# Fitting a minibinder to a helical face of SpoIIE

How does a small protein grip a surface where greasy side chains lie among charged ones? Covering hydrocarbon is generally favorable, but stripping water from a polar group has a cost unless a new partner takes its place. That was the problem posed by this site on bacterial stage II sporulation protein E (SpoIIE).

The target sequence was: MDMNLATGLEHASLVRPCSGEYVSGDAVVSRDLEQGLFVAIVDVLGHGPEAHELTHIIEAYLGRYGSADVHGVMTRLHQHLRGTRGAAVGLCSIDAESGRVDYAGIGNTVMRRFGETETRLVSHDGVLGHNMRTPHPQTLQLAHGDMLVLYTDGVSDRFTAQDYPGVLRHPPSEVAKNIVQRFGKSHDDAACIAVRYHA

The starting binder, 81 residues long, was: SEAERELDGYAARFRRLYGGNKDPDVQKLLRALDDRDYEAVAATAFKLNTHPPPDADEEMHHLLVKFYALARKIVAEQRRQ

Here is the predicted structure of the unmutated complex.
Amino acid sequence: MDMNLATGLEHASLVRPCSGEYVSGDAVVSRDLEQGLFVAIVDVLGHGPEAHELTHIIEAYLGRYGSADVHGVMTRLHQHLRGTRGAAVGLCSIDAESGRVDYAGIGNTVMRRFGETETRLVSHDGVLGHNMRTPHPQTLQLAHGDMLVLYTDGVSDRFTAQDYPGVLRHPPSEVAKNIVQRFGKSHDDAACIAVRYHA
Amino acid sequence: SEAERELDGYAARFRRLYGGNKDPDVQKLLRALDDRDYEAVAATAFKLNTHPPPDADEEMHHLLVKFYALARKIVAEQRRQ
Repeated sequence: MDMNLATGLEHASLVRPCSGEYVSGDAVVSRDLEQGLFVAIVDVLGHGPEAHELTHIIEAYLGRYGSADVHGVMTRLHQHLRGTRGAAVGLCSIDAESGRVDYAGIGNTVMRRFGETETRLVSHDGVLGHNMRTPHPQTLQLAHGDMLVLYTDGVSDRFTAQDYPGVLRHPPSEVAKNIVQRFGKSHDDAACIAVRYHA
Repeated sequence: SEAERELDGYAARFRRLYGGNKDPDVQKLLRALDDRDYEAVAATAFKLNTHPPPDADEEMHHLLVKFYALARKIVAEQRRQ
């Protein structure tokens, strides 16, 4: 779990393998940016050791080259993954000063904002490394105290803040843990990133 | 095979760009490519992808992923025989 209060972006994550596996085909990445935070959620196609190997390759790439230009990063990652089994990928950059969020998603990753209202952004269809249409630009605005959450399809998308009212009150480490524990599917890898914005 | 021919093209480009790189794993990869030791190519490319030399650029990462993917494909093809 990572916590970085220096940027006003407190964050944490959890990765859980599916039942019966010791390794996951899901991965999470965070990278400090000069004026914000880059985070990514990754769901490599398939399960087991080969899928897990590809998560490490993607983690290393995104940890090195993740940036505020999420659409450019997605396009370059797509080219780098050609010939591999492919992945669903959600990329997010957060500007710490303004609270602006940019999101690009391919496959089945989800991003949600919890605050006075709830916002949900979803991925475009495709498999990174195989077929990707140019994603539509997607943005949202964070207010002080908002909780931004990203997850793979191993987490059920059918919950609301009413199902977990602590989503706004708990620290990001507890939020990521509770979302996976309460809404995770036992038959799938699951991963969640939670980011609290302090304006 | 087509995978081997494609890998040879990437190997030529990698040697041109990084043949002088002094990192021991880069040199190990070059030797594995020359020897057509595809298991060593896959393993070394994986290591370089996850623990790159400090001077690795985006083009190196691009080629390392190609080596990894193609070498694993070639090994899988060889094992089916």

At the outset, binder helix 3 laid F46, N49 and T50 across target E53, H56 and I57. The following loop reached target R64 and Y65, and helix 4 stretched from target R76 and H80 to target E50. Every structure and every change in binding described here was computed, and none was measured. Each step began from the best design so far, called the template.

## Step 1: E58D

Computed binding went down sharply with E58D. Near the start of binder helix 4, E58 had formed a salt bridge with target R76 and met target Y65 through packing and a backbone hydrogen bond. The variant could not be placed reliably. Aspartate kept the charge but was a carbon shorter, suggesting that reach mattered.

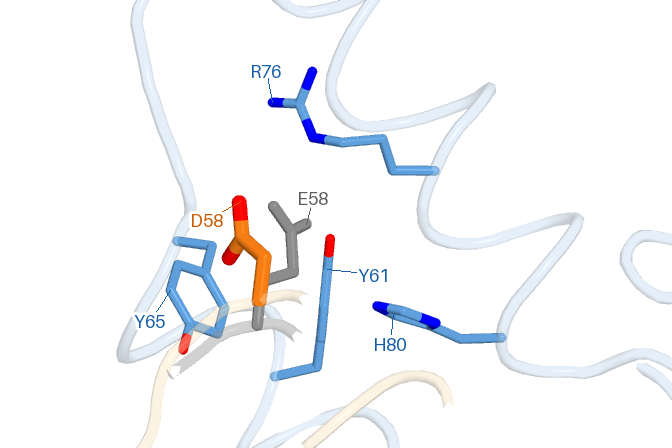
E58D is shown with the old side chain gray, the new one orange, and target Y61, Y65, R76 and H80 blue. In every panel, a dashed line is a polar contact in that particular model; the description keeps to bonds found in a majority of the models.

## Step 2: F46L/E58N

The pair F46L/E58N came out far behind in the prediction. Leucine removed a ring that had rested on target E53, H56 and I57, while asparagine removed the charge facing target R76. No dependable arrangement emerged, and the two effects could not be separated.

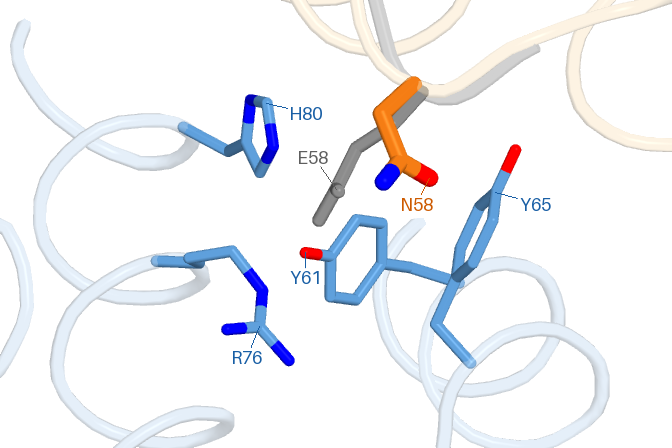
E58N is overlaid on the template's pose beside target Y61, Y65, R76 and H80.

## Step 3: F46L/Y68G

F46L/Y68G was predicted to be severely damaging. Besides trimming F46, it deleted the helix 4 tyrosine that had hydrogen-bonded to target E53 and leaned on target I57. The binder's placement became uncertain. Lost packing from either ring, or glycine's tendency to loosen helices, could have been responsible.

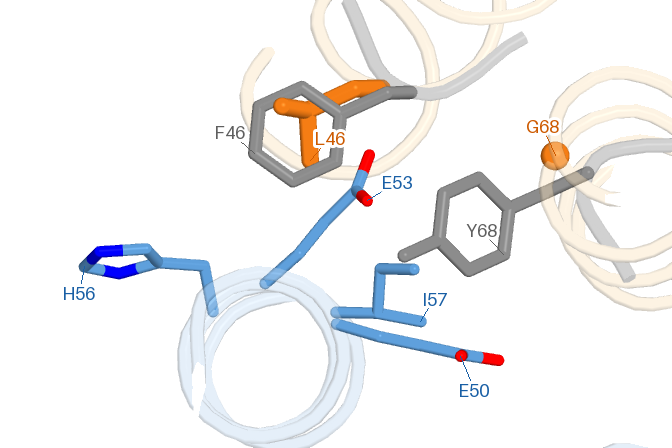
F46L/Y68G appears with target E50, E53, H56 and I57.

## Step 4: Y68W

Predicted affinity was much higher with Y68W. Tryptophan preserved tyrosine's hydrogen bond to target E53 and its contact with target I57, while extending the packing to target E50, E53 and L54. Its broad ring and NH donor plausibly suited this partly greasy, partly acidic patch.

Elsewhere, binder E58 gained a hydrogen bond and packing with target H80, although binder H61 left target R64 and binder R72 lost its salt bridge to target E50. This design became the template.

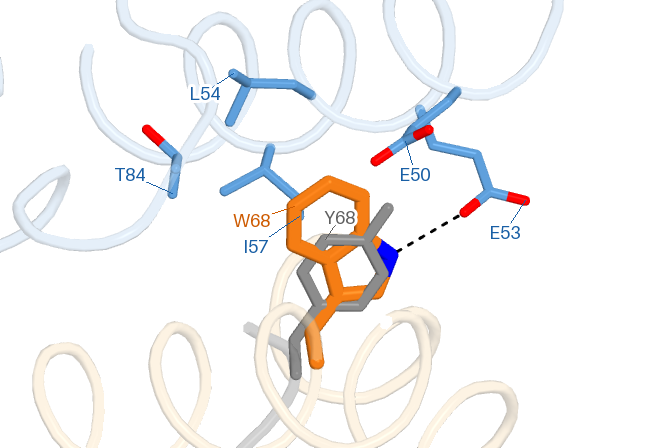
Y68W is drawn among target E50, E53, L54, I57 and T84.

## Step 5: H62R

With H62R, computed binding went down. In the template, this helix 4 histidine only grazed target Q79 and H80, whereas arginine settled against target H80. The added contact did not explain the decline, and histidine stayed.

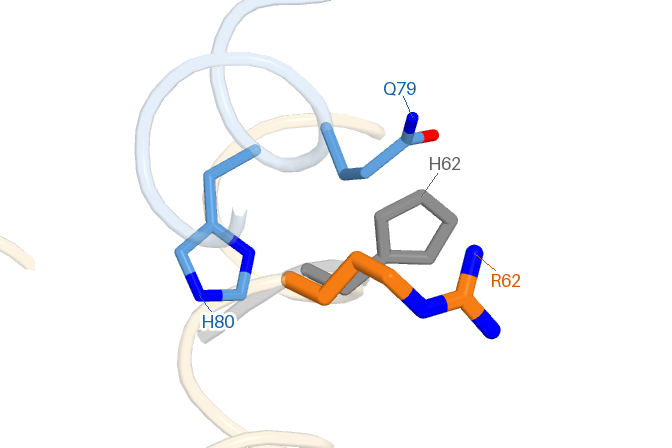
H62R is shown beside target Q79 and H80.

## Step 6: N49D

The replacement N49D left predicted affinity far lower. Both side chains lay against target I57 from helix 3, so the likely cost was putting a charge next to hydrocarbon. Binder P54 also lost its backbone hydrogen bond to target R64, and binder E58 its hold on target H80.

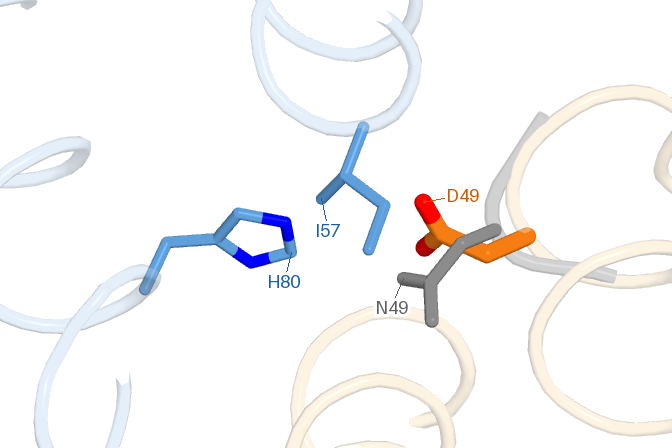
N49D appears with target I57 and H80.

## Step 7: H61N

H61N fell well behind the template in the prediction. At this helix 4 position, asparagine retained histidine's hydrogen bond to target Y65 but not its packing there. Binder E58 also lost its salt bridge to target R76 and its packing against target H80. Hydrogen bonding alone apparently could not substitute for the ring.

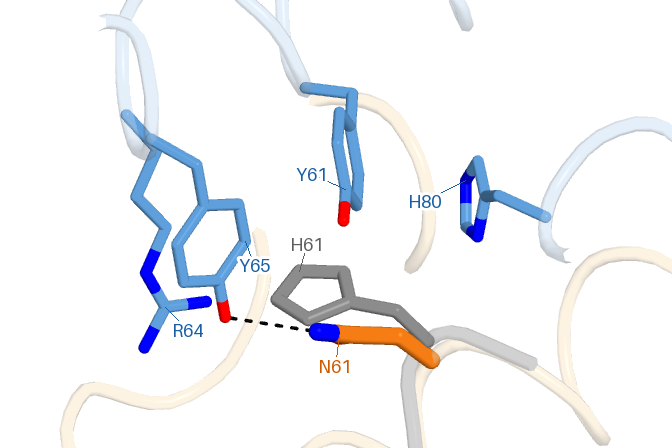
H61N is drawn with target Y61, R64, Y65 and H80.

## Step 8: P54Q/W68F

Computed binding dropped steeply with P54Q/W68F. In the binder's loop, glutamine maintained the backbone hydrogen bond to target R64. Phenylalanine still touched target E53 and I57, but offered no hydrogen bond and no longer reached target E50 or L54. That made the smaller ring a plausible cause, though neither replacement was tested alone.

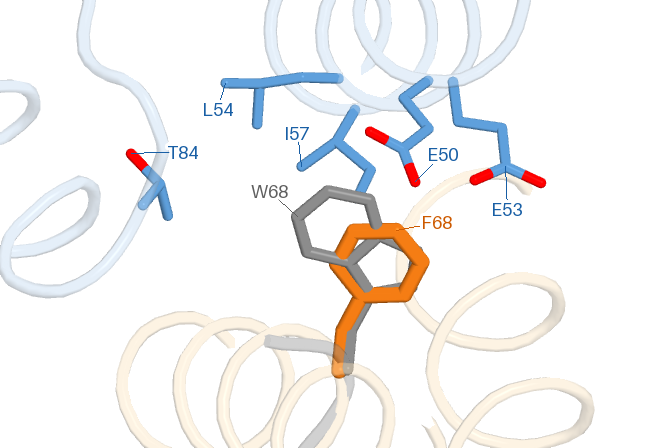
W68F is shown among target E50, E53, L54, I57 and T84.

## Step 9: R72Y

R72Y was predicted to be advantageous. Farther along helix 4, arginine had rested on target E50 and formed a salt bridge with target E53. Tyrosine kept the packing and gave up the bridge. Perhaps an exposed ion pair was worth less than a rigid ring, but the contacts alone did not settle this. Y72 joined W68 in the template.

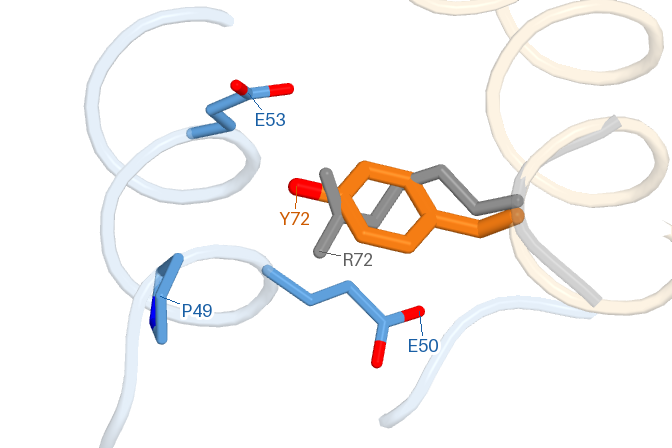
R72Y appears beside target P49, E50 and E53.

## Step 10: P54D/H61F

Together, P54D/H61F came out ahead in the prediction. Binder H61 had packed against target Y61 and Y65, hydrogen-bonding to the latter; phenylalanine instead lay against target I57, Y61 and H80, plausibly a good setting for a nonpolar ring. Binder E58 gained contacts with target Y65, and binder H62 a hydrogen bond to target H80.

In the loop, D54 found no lasting partner, and binder positions 53 and 54 lost their backbone hydrogen bonds to target R64. Both replacements were carried forward, their separate contributions unknown.

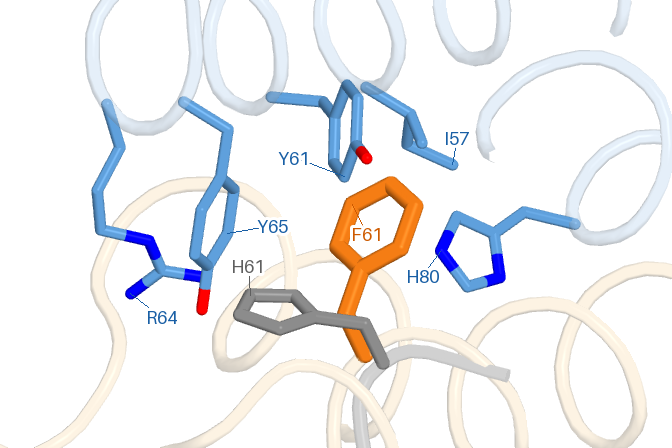
H61F is drawn with target I57, Y61, R64, Y65 and H80.

## Step 11: E58S

Predicted affinity was much lower after E58S. By now, binder E58 hydrogen-bonded to target Y61 and H80, packed against target Y61 and Y65, and paired with target R76. Serine made no persistent contact, and the binder shifted: its T50 and F61 left target I57, and F61 also left target Y61. The glutamate seemed to anchor the wider interface.

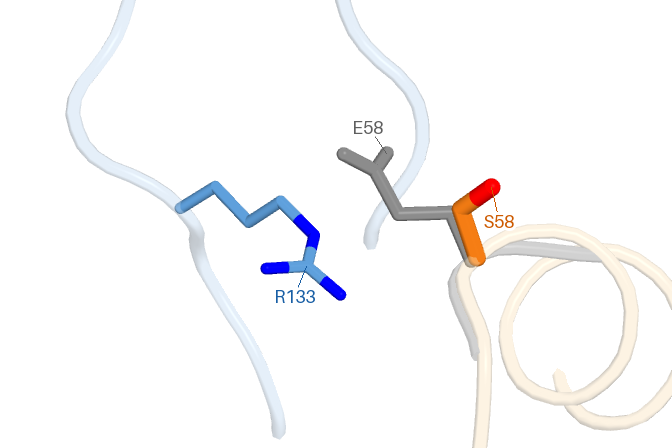
E58S is shown with target R133, the template overlaid on the new pose.

## Step 12: W68V

W68V sent computed binding far down. Tryptophan had spanned target E50, E53, L54 and I57, and with valine no convincing complex emerged. A short, branched side chain with no hydrogen-bond donor presumably could not cover that patch.

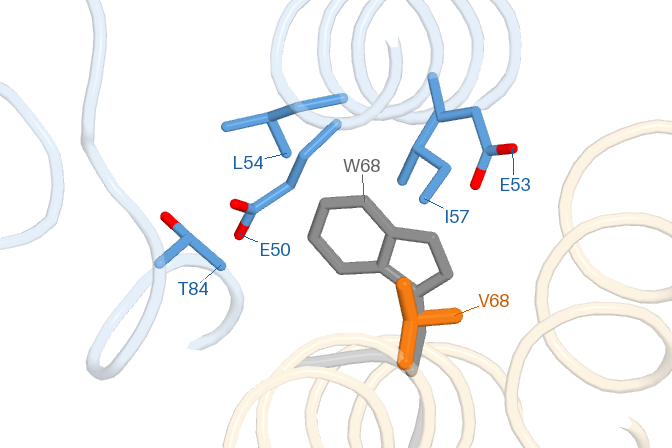
W68V is laid onto the template's pose among target E50, E53, L54, I57 and T84.

## Step 13: D57E/F61Y

The prediction put D57E/F61Y behind the template. Either acid at loop position 57 merely brushed target Y65. The binder's new tyrosine traded phenylalanine's partners for packing against target R64 and Y65, with a hydrogen bond to that arginine.

Despite new contacts elsewhere, binder E58 lost its salt bridge to target R76 and its hydrogen bond to target H80. The hydroxyl may have drawn the ring toward more polar surroundings, although its effect was not isolated.

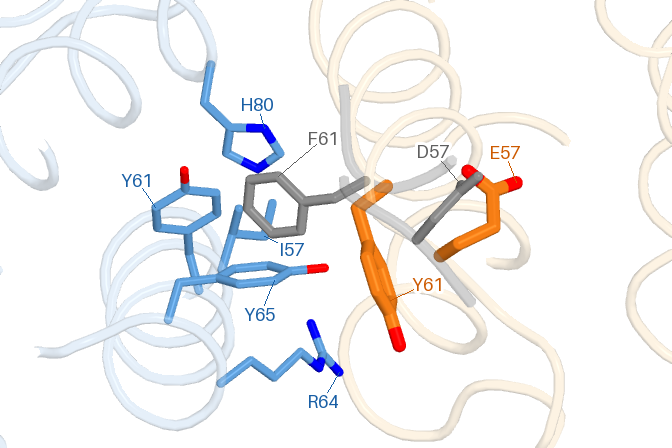
D57E/F61Y appears with target I57, Y61, R64, Y65 and H80.

## Step 14: E58R

Reversing a charge with E58R was predicted to be highly damaging. Arginine sustained none of glutamate's contacts, the binder moved, and its F61 slipped off target I57 and Y61. Repulsion from target R76 may have contributed, but the other replacements here pointed more simply to the loss of glutamate's combined reach and charge.

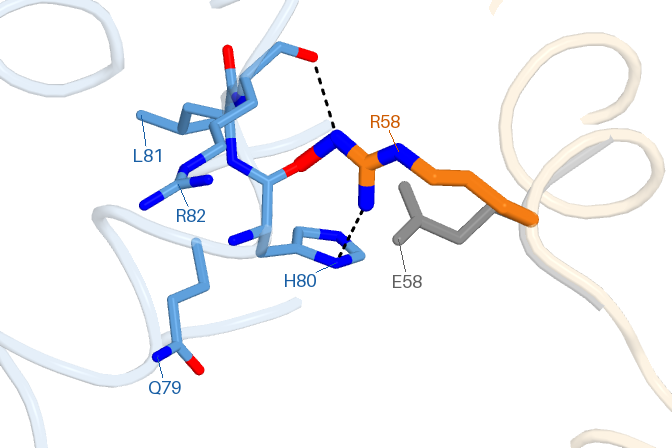
E58R is drawn with target Q79, H80, L81 and R82, the template overlaid on the new pose.

## Step 15: K66Q/W68M

K66Q/W68M gave far lower predicted affinity. On helix 4, K66 had hydrogen-bonded to the backbone of target Q79 and R82. Glutamine removed its charge, while methionine removed W68's flat ring and its donor to target E53. With no trustworthy placement of the variant, neither loss could be singled out.

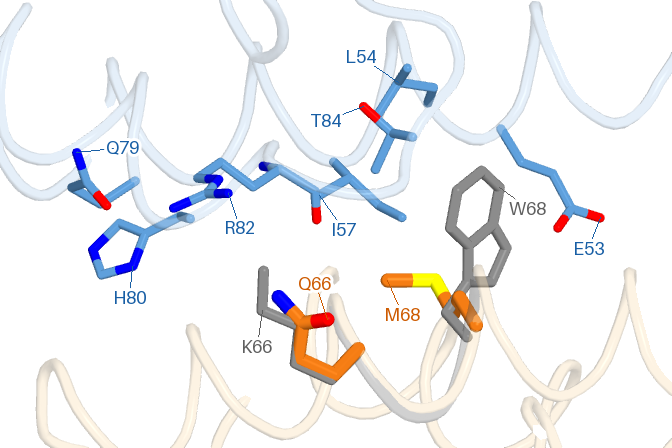
K66Q/W68M is laid onto the template's pose with target E53, L54, I57, Q79, H80, R82 and T84.

## The resulting design: P54D/H61F/Y68W/R72Y

The template from step 10 was the best overall, far ahead of the start in the prediction, and its interface was modelled with confidence.

Its sequence was: SEAERELDGYAARFRRLYGGNKDPDVQKLLRALDDRDYEAVAATAFKLNTHPPDDADEEMFHLLVKFWALAYKIVAEQRRQ

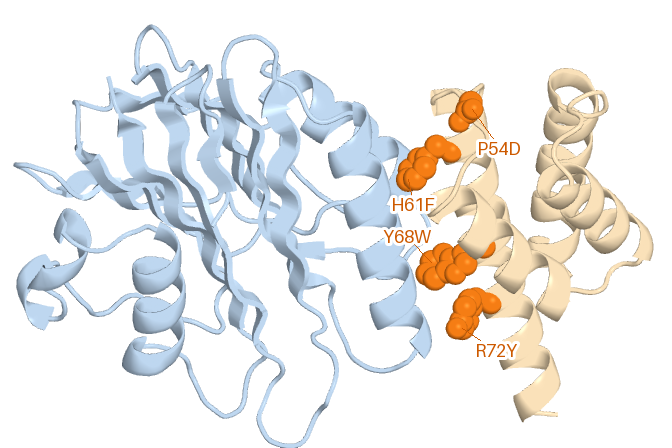
The whole complex is shown with the target pale blue, the binder pale orange, and the P54D/H61F/Y68W/R72Y side chains as orange spheres.

## What the predictions favored

The clearest preferences lay on binder helix 4. The predictions favored glutamate at 58, long enough to reach target R76 and H80, and tryptophan at 68, covering target L54 and I57 while hydrogen-bonding to target E53. They also favored tyrosine at 72 against target E50 and E53, and phenylalanine at 61 against target I57, Y61 and H80, though the latter was only tried alongside D54.

Neutral asparagine was preferred to aspartate at binder position 49, and histidine to arginine at 62. Binder F46, T50 and K66 supplied further contacts but were never varied alone.

The changes to avoid, by these predictions, were shortening E58 or reversing its charge, shrinking W68, swapping the ring at 61 for a small amide, and setting an acid against target I57.